Q: The target is a bacterial DUF1456 family protein: MTNNEALIGLRYLMNITDARLVEIAALGETVITLDEIRSFLMNDQEAGYTPLSHEVMAGFLNGLIVYKRGRDPASPLPPLDVPVTNNVVLKKMRVAFELKDVDIIEIIAKSGLRVSKSELSAFFRKRDHRNYRECGDQFLRNLFKGMSL

The starting minibinder is: MNIFARIIELLRSRLKNEKKRRYFRRYFELFFIDEEGDFEEDDRENFIEFLEFIADAFPELKEVIDELLEELRRQ

Predicted starting complex, target first:
């Protein structure tokens, strides 16, 4: 998924406003204007469309964790995870929504897919780990779908 | 228990505030999601990054972490 598609999916899943997306980004120390957010949410065939950068998306995802779970003001934000891949999006969503392995397996099952605990664990390994596995677009799209049901 | 797991236990035990222990766990999850303490040599660089980050997040742990990093780098 592109960063724009993932942002659109999160907005829909959480049923929130464009202004709320600006606030979430700010919680991740990422400054985005309302006009920029709206440009990220456009169809990629529209004249006002702007591709969402990895750095902005990484900051937004850190902001999502703060939005869902809060923050100790004395504690730093986690490092930016760039480039943002499907694996990064999945990891940040898991942390933000406090999803356990069983929760993700159940959500994915709602979409008609199956994932084992070992396959799921491989998606969460660091990229240079020998057991690391790329999270495919189909898996991530089905996660968004299952969480929306 | 391997050395990585012992270091995590040591650092966690030094955080007396329950709120700090919860944030320590959140940071640990971000670096090592689904790890149960069976760290491998492939995890060394990620573990060093984690310790450096934790030293910034919890200044009271910095001296202990600096000593641990010195030991880890000798291996």

A: Every structure and binding outcome here comes from prediction, and none is measured.

Q: The first mutant combines K19Y, E40R and E49K. Binder K19 rests against target D72, while E40 and E49 form salt bridges with target R130 and K126. What happens?

A: It is expected to be a weaker binder, and it has no reliable pose. Two swaps put positive charge where an acid faced a basic target residue, so repulsion is a likely cause, though K19Y may contribute. The starting design remains the template, the best design so far, on which each mutant is built.

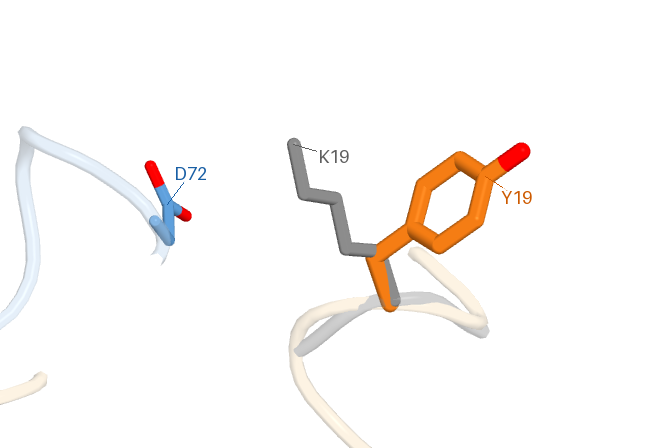
K19Y near target D72, overlaid on the template's pose, with the old side chain gray, the new one orange and target residues blue. These views use one predicted model apiece and draw its polar contacts as dashes; only those that persist from model to model count as bonds in the text.

Q: What about K19D with Y27S? Binder Y27, on helix 2 with K19, hydrogen-bonds to the backbone of target P76.

A: This ranks worse, with an uncertain placement, and is dropped. Aspartate may repel target D72, and serine is probably too short to reach P76. Either could account for the loss.

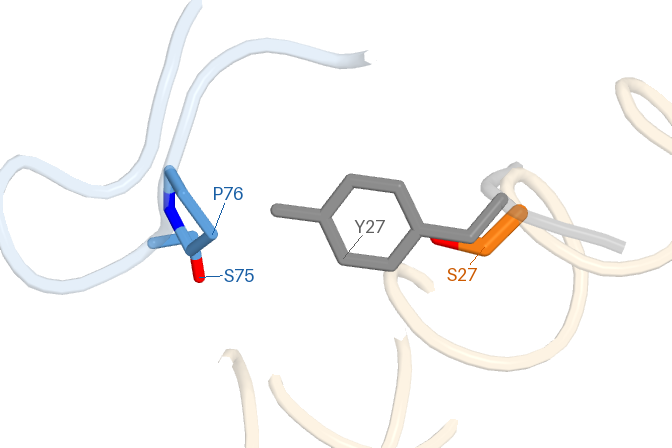
Y27S overlaid on the template's pose, with target S75 and P76.

Q: Next come R26Y, I33D and D42G. Binder R26 hydrogen-bonds to the backbone of target R69 and G70, close to R69's like charge. I33 packs against target F124, and D42 pairs with target R130.

A: The ranking is about level, so the template stays. Y26 lies against target I65 and V95. D33 keeps the F124 contact, hydrogen-bonds to target S121 and forms a salt bridge with R125, while G42 only grazes target H129. Gains and losses may cancel.

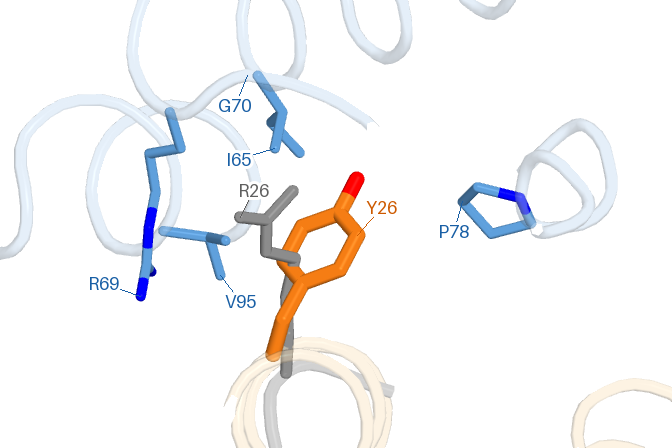
R26Y among target I65, R69, G70, P78 and V95.

Q: And E35L with F53D? The binder's loop residue E35 pairs with target R125, and F53, on helix 3, lies against target P76, P78 and P79.

A: Predicted affinity falls, no dependable pose emerges, and neither swap is kept. Proline rings make a good nonpolar surface for an aromatic side chain and a poor one for aspartate. Leucine also cannot form a salt bridge, so both swaps are suspects.

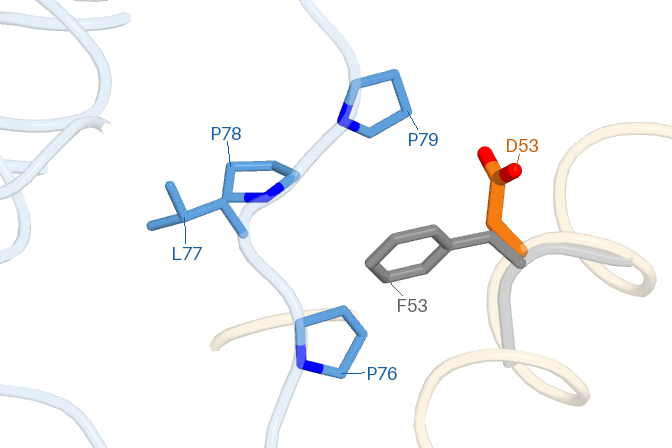
F53D overlaid on the template's pose, beside target P76, L77, P78 and P79.

Q: What does E40D do alone? It shortens the binder's loop acid that pairs with target R130.

A: The modelled interface improves, and this mutant becomes the template. D40 keeps the salt bridge, and binder Y23 gains a contact with target S75. A shorter acid may hold the pairing with less flexibility, though the contacts do not establish that.

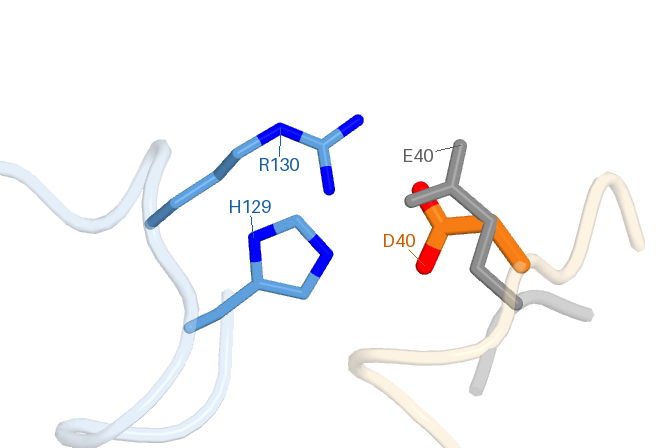
E40D beside target H129 and R130.

Q: Now F53Y and A57L, both on helix 3. F53 covers the target's prolines, and A57 touches target P76.

A: The pair is expected to hurt badly and is discarded. The binder has no trustworthy placement. Both swaps add bulk against a rigid stretch of the target, so crowding is plausible, as is an awkwardly buried hydroxyl.

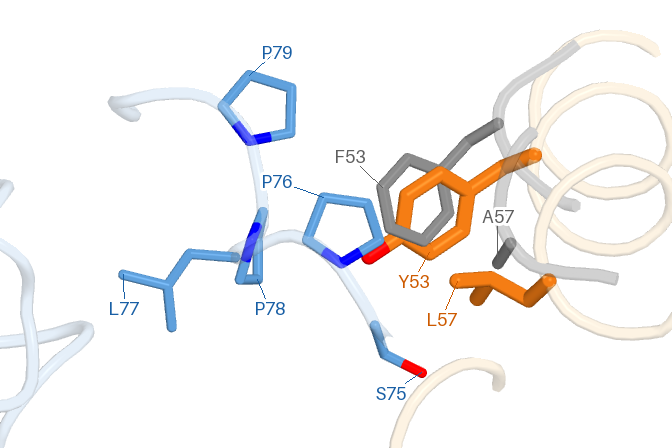
F53Y and A57L by the target loop from S75 to P79.

Q: How about E35I, D42H and D43S? In this template, binder E35 sits near the like-charged target D101. D42 touches target H129 and pairs with R130, and D43 pairs with target R125.

A: The mutant ranks worse, its pose is unresolved, and the template stands. Removing three acids probably weakens attraction to this basic part of the target, outweighing any relief near D101.

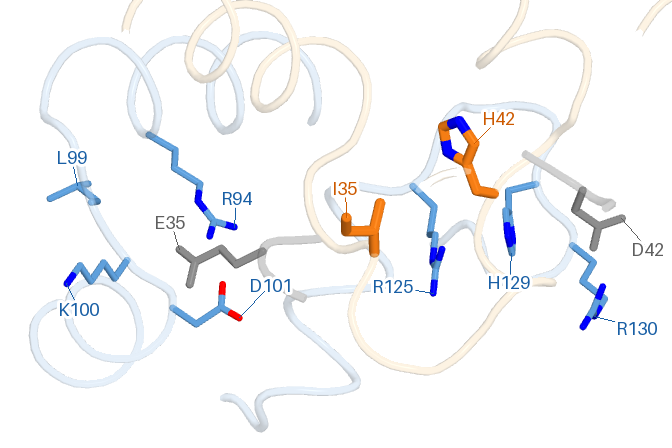
D42H and E35I overlaid on the template's pose, with target residues including R94, D101, R125, H129 and R130.

Q: Y23F removes a hydroxyl. Binder Y23 touches target R71, D72 and S75 and hydrogen-bonds to the D72 backbone. Does that matter?

A: Predicted affinity holds steady, and the swap is not adopted. F23 still lies against R71 and D72 but loses the hydrogen bond and the S75 contact, which suggests that these add little with tyrosine here.

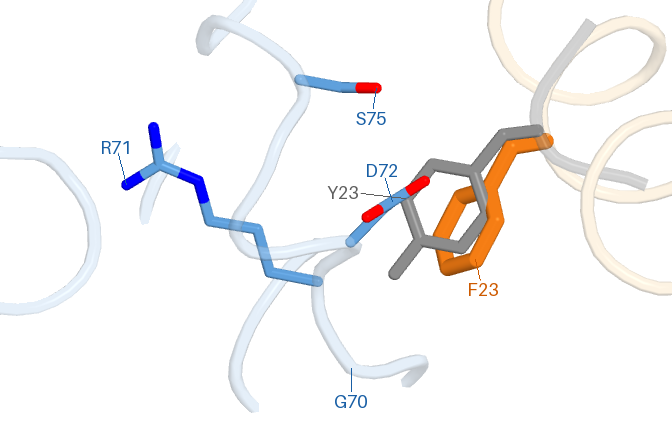
Y23F beside target G70, R71, D72 and S75.

Q: And I33V, which trims the binder's loop residue lying against target F124?

A: It ranks about the same, so I33 stays. Valine touches target K91 and R94 as well as F124. A smaller branched side chain seems adequate, but the added contacts bring no evident benefit.

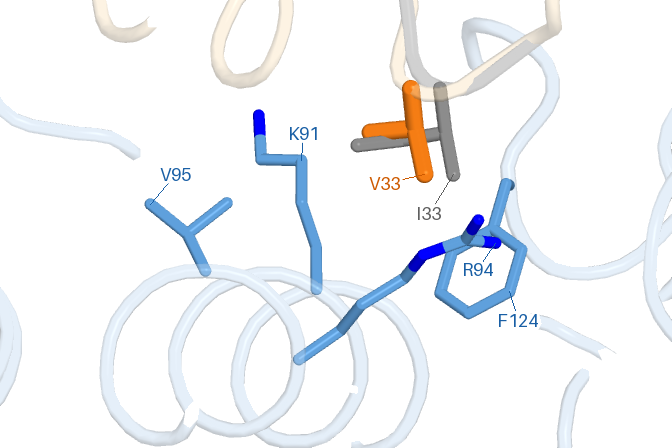
I33V among target K91, R94, V95 and F124.

Q: The next mutant pairs F4Y with Y23Q. Binder F4, on helix 1, has no lasting target contact, while Y23 sits against target R71, D72 and S75.

A: It is expected to be a stronger binder, and both swaps enter the template. Q23 keeps the hydrogen bond to the D72 backbone and the S75 contact, while Y4 stays clear of the target. Binder F32 gains a backbone hydrogen bond with target R94, and binder R26 no longer crowds target R69's charge. Flexible, polar glutamine may suit this loop, but its share cannot be separated from that of F4Y.

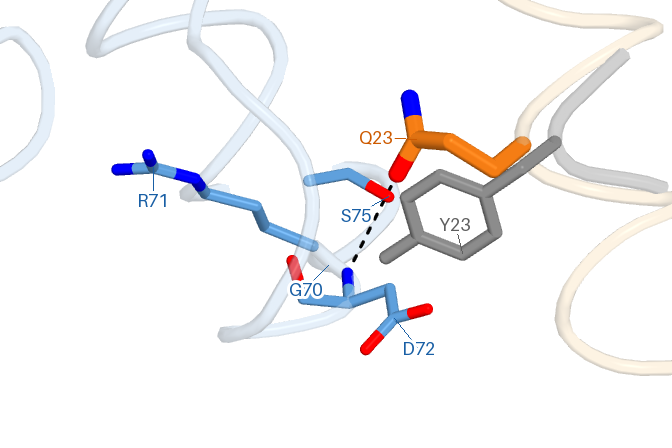
Y23Q beside target G70, R71, D72 and S75.

Q: What of D38E with E49Q? Binder D38 only brushes target R125, and E49 forms a salt bridge with target K126.

A: The modelled interface deteriorates, so both are left behind. Neither new residue holds a steady target contact. Glutamine has glutamate's shape without its charge, making the lost K126 pairing the likelier cause. That fits the earlier mutant containing E49K, although neither isolates this position.

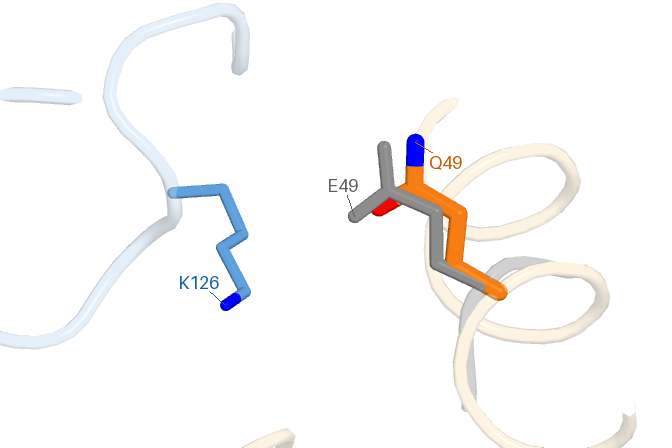
E49Q near target K126.

Q: Next is I33M with A57L. Binder I33 now contacts target S121, F124 and R125, and A57 sits against target P76.

A: Predicted affinity falls sharply, with no credible pose, and the template is unchanged. Both mutants containing A57L drop steeply, whereas position 33 accepts valine and, alongside other swaps, aspartate. That points to limited room beside P76, though methionine could also be at fault.

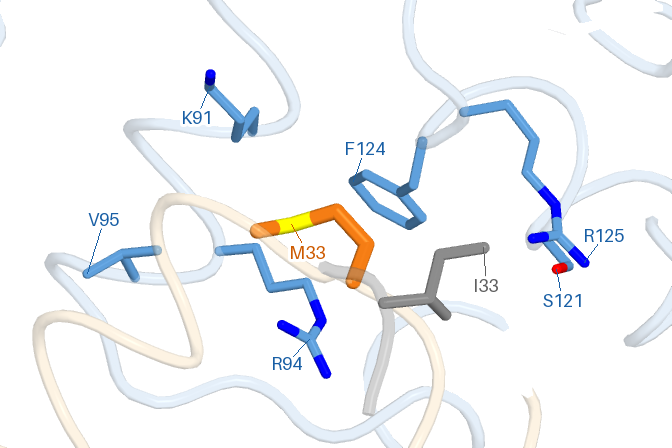
I33M among target K91, R94, V95, S121, F124 and R125.

Q: G37Y puts a ring on a binder loop position with no consistent target contact. What follows?

A: The swap is expected to help and is carried forward. Y37 packs against target R125 and hydrogen-bonds to it. Binder D38 gains a backbone hydrogen bond with R125, and D34 pairs with target R94. In exchange, binder F32 loses its bond to R94, I33 leaves target S121 and R125, and R26 again approaches target R69's charge. Tyrosine offers arginine both a flat surface and a polar group, which probably explains the net gain.

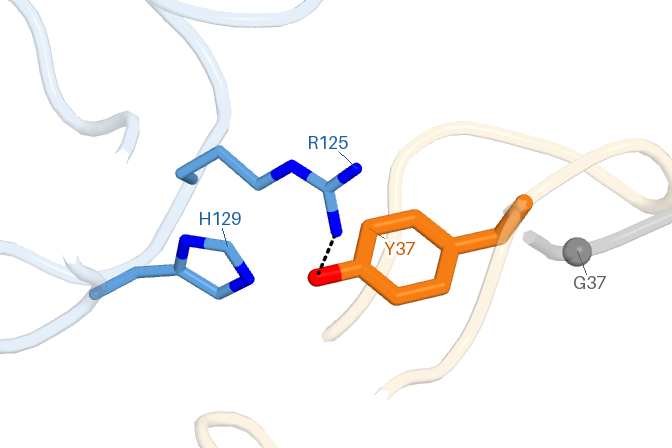
G37Y beside target R125 and H129.

Q: Then L30Q and N46Y. Binder L30 touches target I65, P78, K92 and V95, with a backbone hydrogen bond to K91. N46 rests on target K126 and hydrogen-bonds to it.

A: This mutant ranks better and takes over as the template. Q30 retains only the I65 contact and the backbone bond. Y46 lies against K126 and hydrogen-bonds to target K91, and the like-charge contact between binder R26 and target R69 disappears. A ring along lysine's nonpolar stem may outweigh the lost leucine packing, but neither swap is isolated.

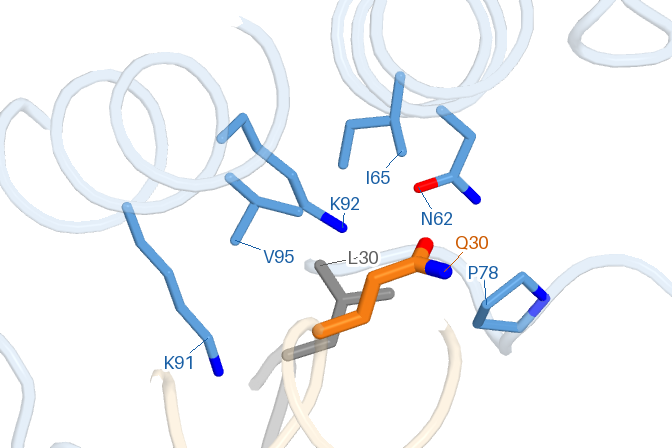
L30Q among target N62, I65, P78, K91, K92 and V95.

Q: What about D42G by itself? Binder D42 contacts target H129 and R130 and hydrogen-bonds to the R130 backbone.

A: The ranking scarcely moves, and D42 is retained. Glycine makes only glancing contact with H129. As the earlier mutant containing D42G also suggests, this side chain seems dispensable despite its contacts.

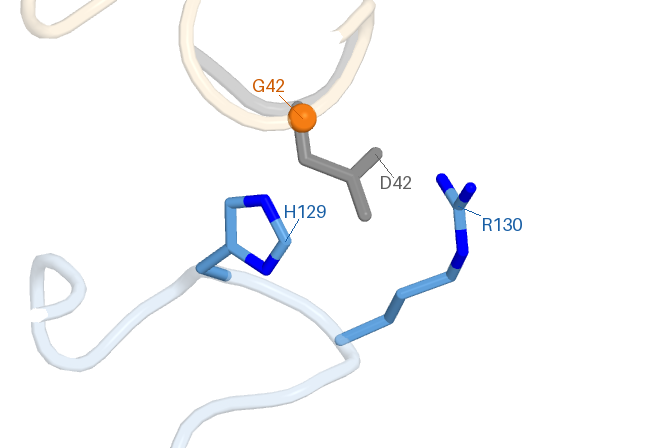
D42G near target H129 and R130.

Q: And Y46F? Binder Y46 hydrogen-bonds to target K91 and lies against K126.

A: Predicted affinity is essentially unchanged, so tyrosine stays. F46 keeps the K126 packing without the hydrogen bond. If this position contributes, it probably does so through the ring.

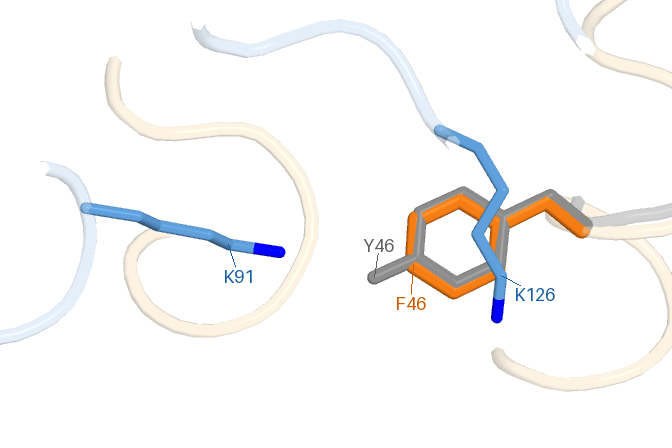
Y46F with target K91 and K126.

Q: Now F31V with D56S. Binder F31 makes a backbone hydrogen bond with target K91, and D56 lightly touches target P76.

A: These are expected to hurt and are not kept. V31 only skims target F124, and S56 has no stable contact. Binder Q30 gains contacts with target K92 and V95, but Y27 loses target P78, Y46 loses its bond to K91, and F53 loses target L77. Such scattered changes suggest that the large F31 ring helps position the helices, though D56S may share the blame.

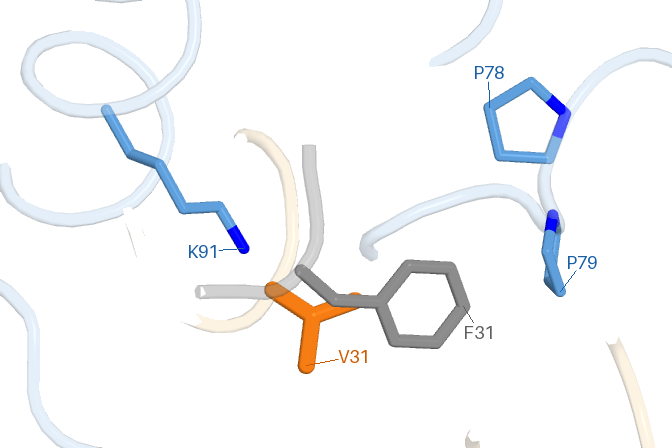
F31V near target P78, P79 and K91.

Q: How do K19R, R26L and R44K fare? In this template, binder K19 and R44 make no steady target contact, and R26 rests against target R69.

A: Predicted affinity rises, and all three join the template. R19 reaches target D72 and forms a salt bridge, L26 keeps the R69 packing, and K44 remains out of contact. The new charge pair and the removal of a positive charge beside R69 are both plausible reasons, but the credit cannot be divided.

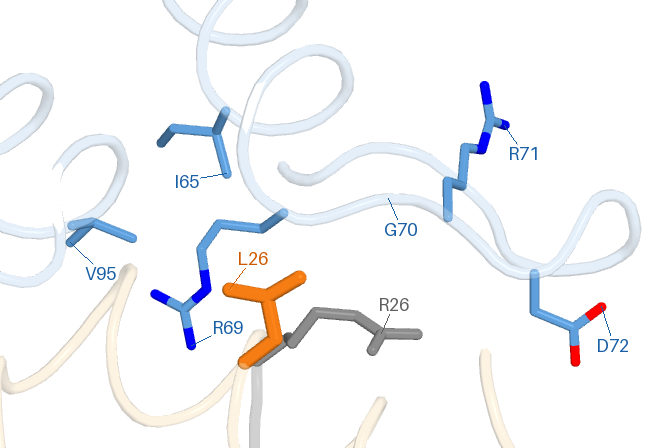
R26L with target I65, R69, G70, R71, D72 and V95.

Q: And D43N, which neutralizes the binder acid paired with target R125?

A: It is expected to be a weaker binder, so D43 stays. N43 hydrogen-bonds to target H129 instead. Binder Y37 loses its hold on R125 and D42 its packing against H129, while L26 picks up target I65. The charge on D43 probably keeps R125 positioned for the tyrosine.

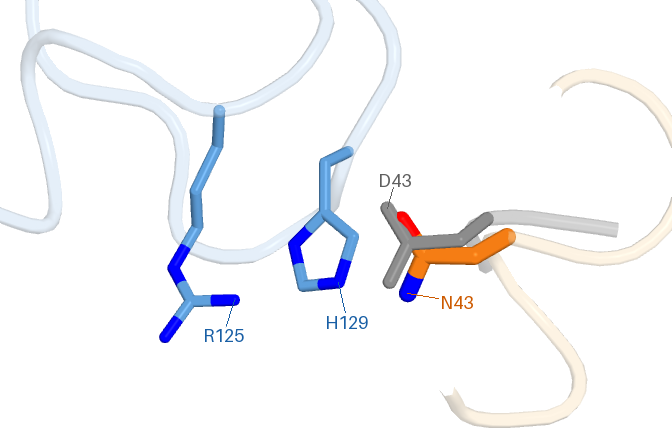
D43N beside target R125 and H129.

Q: Which design is best overall?

A: It is the template carrying F4Y, K19R, Y23Q, R26L, L30Q, G37Y, E40D, R44K and N46Y. It ranks far better than the start, and its interface is predicted with confidence.

Its sequence is: MNIYARIIELLRSRLKNERKRRQFRLYFEQFFIDEEYDFDEDDKEYFIEFLEFIADAFPELKEVIDELLEELRRQ

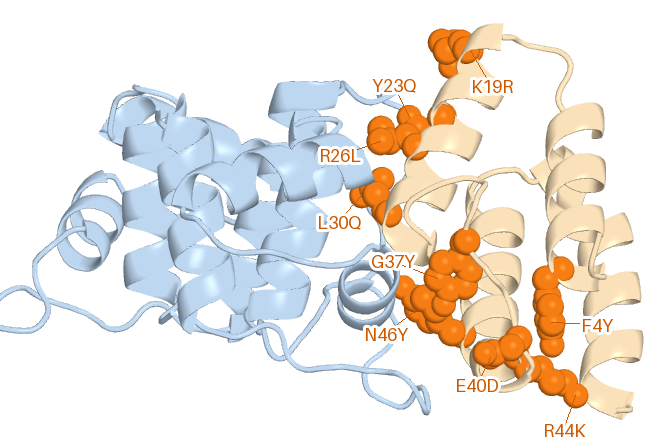
The final complex, with the target pale blue, the binder pale orange and side chains that differ from the start as orange spheres.

Q: What does this target want from a binder?

A: The predictions favor acids and aromatic rings facing its basic side chains. Single swaps give the clearest support: aspartate at binder 43 and tyrosine at 37 for target R125, and aspartate over glutamate at 40, near target H129 and R130. Combined swaps suggest glutamate at 49 and an aromatic ring at 46 for target K126. Binder E29 and D34 also pair with target R69 and R94, but are never varied.

Along the target's P76 to P79 loop, the models favor keeping binder Y27, F53 and the small A57, with F31 nearby. Near target R69 and D72, they favor R19, Q23 and an uncharged residue at 26, again on evidence from combined swaps. Binder position 42 tolerates glycine, 33 tolerates valine, and the hydroxyl at 46 seems optional.

The changes to avoid, by these predictions, are neutralizing D43 and, less certainly, removing the negative charge at 40 or 49, shrinking the rings at 27, 31 or 53, and adding bulk at 57.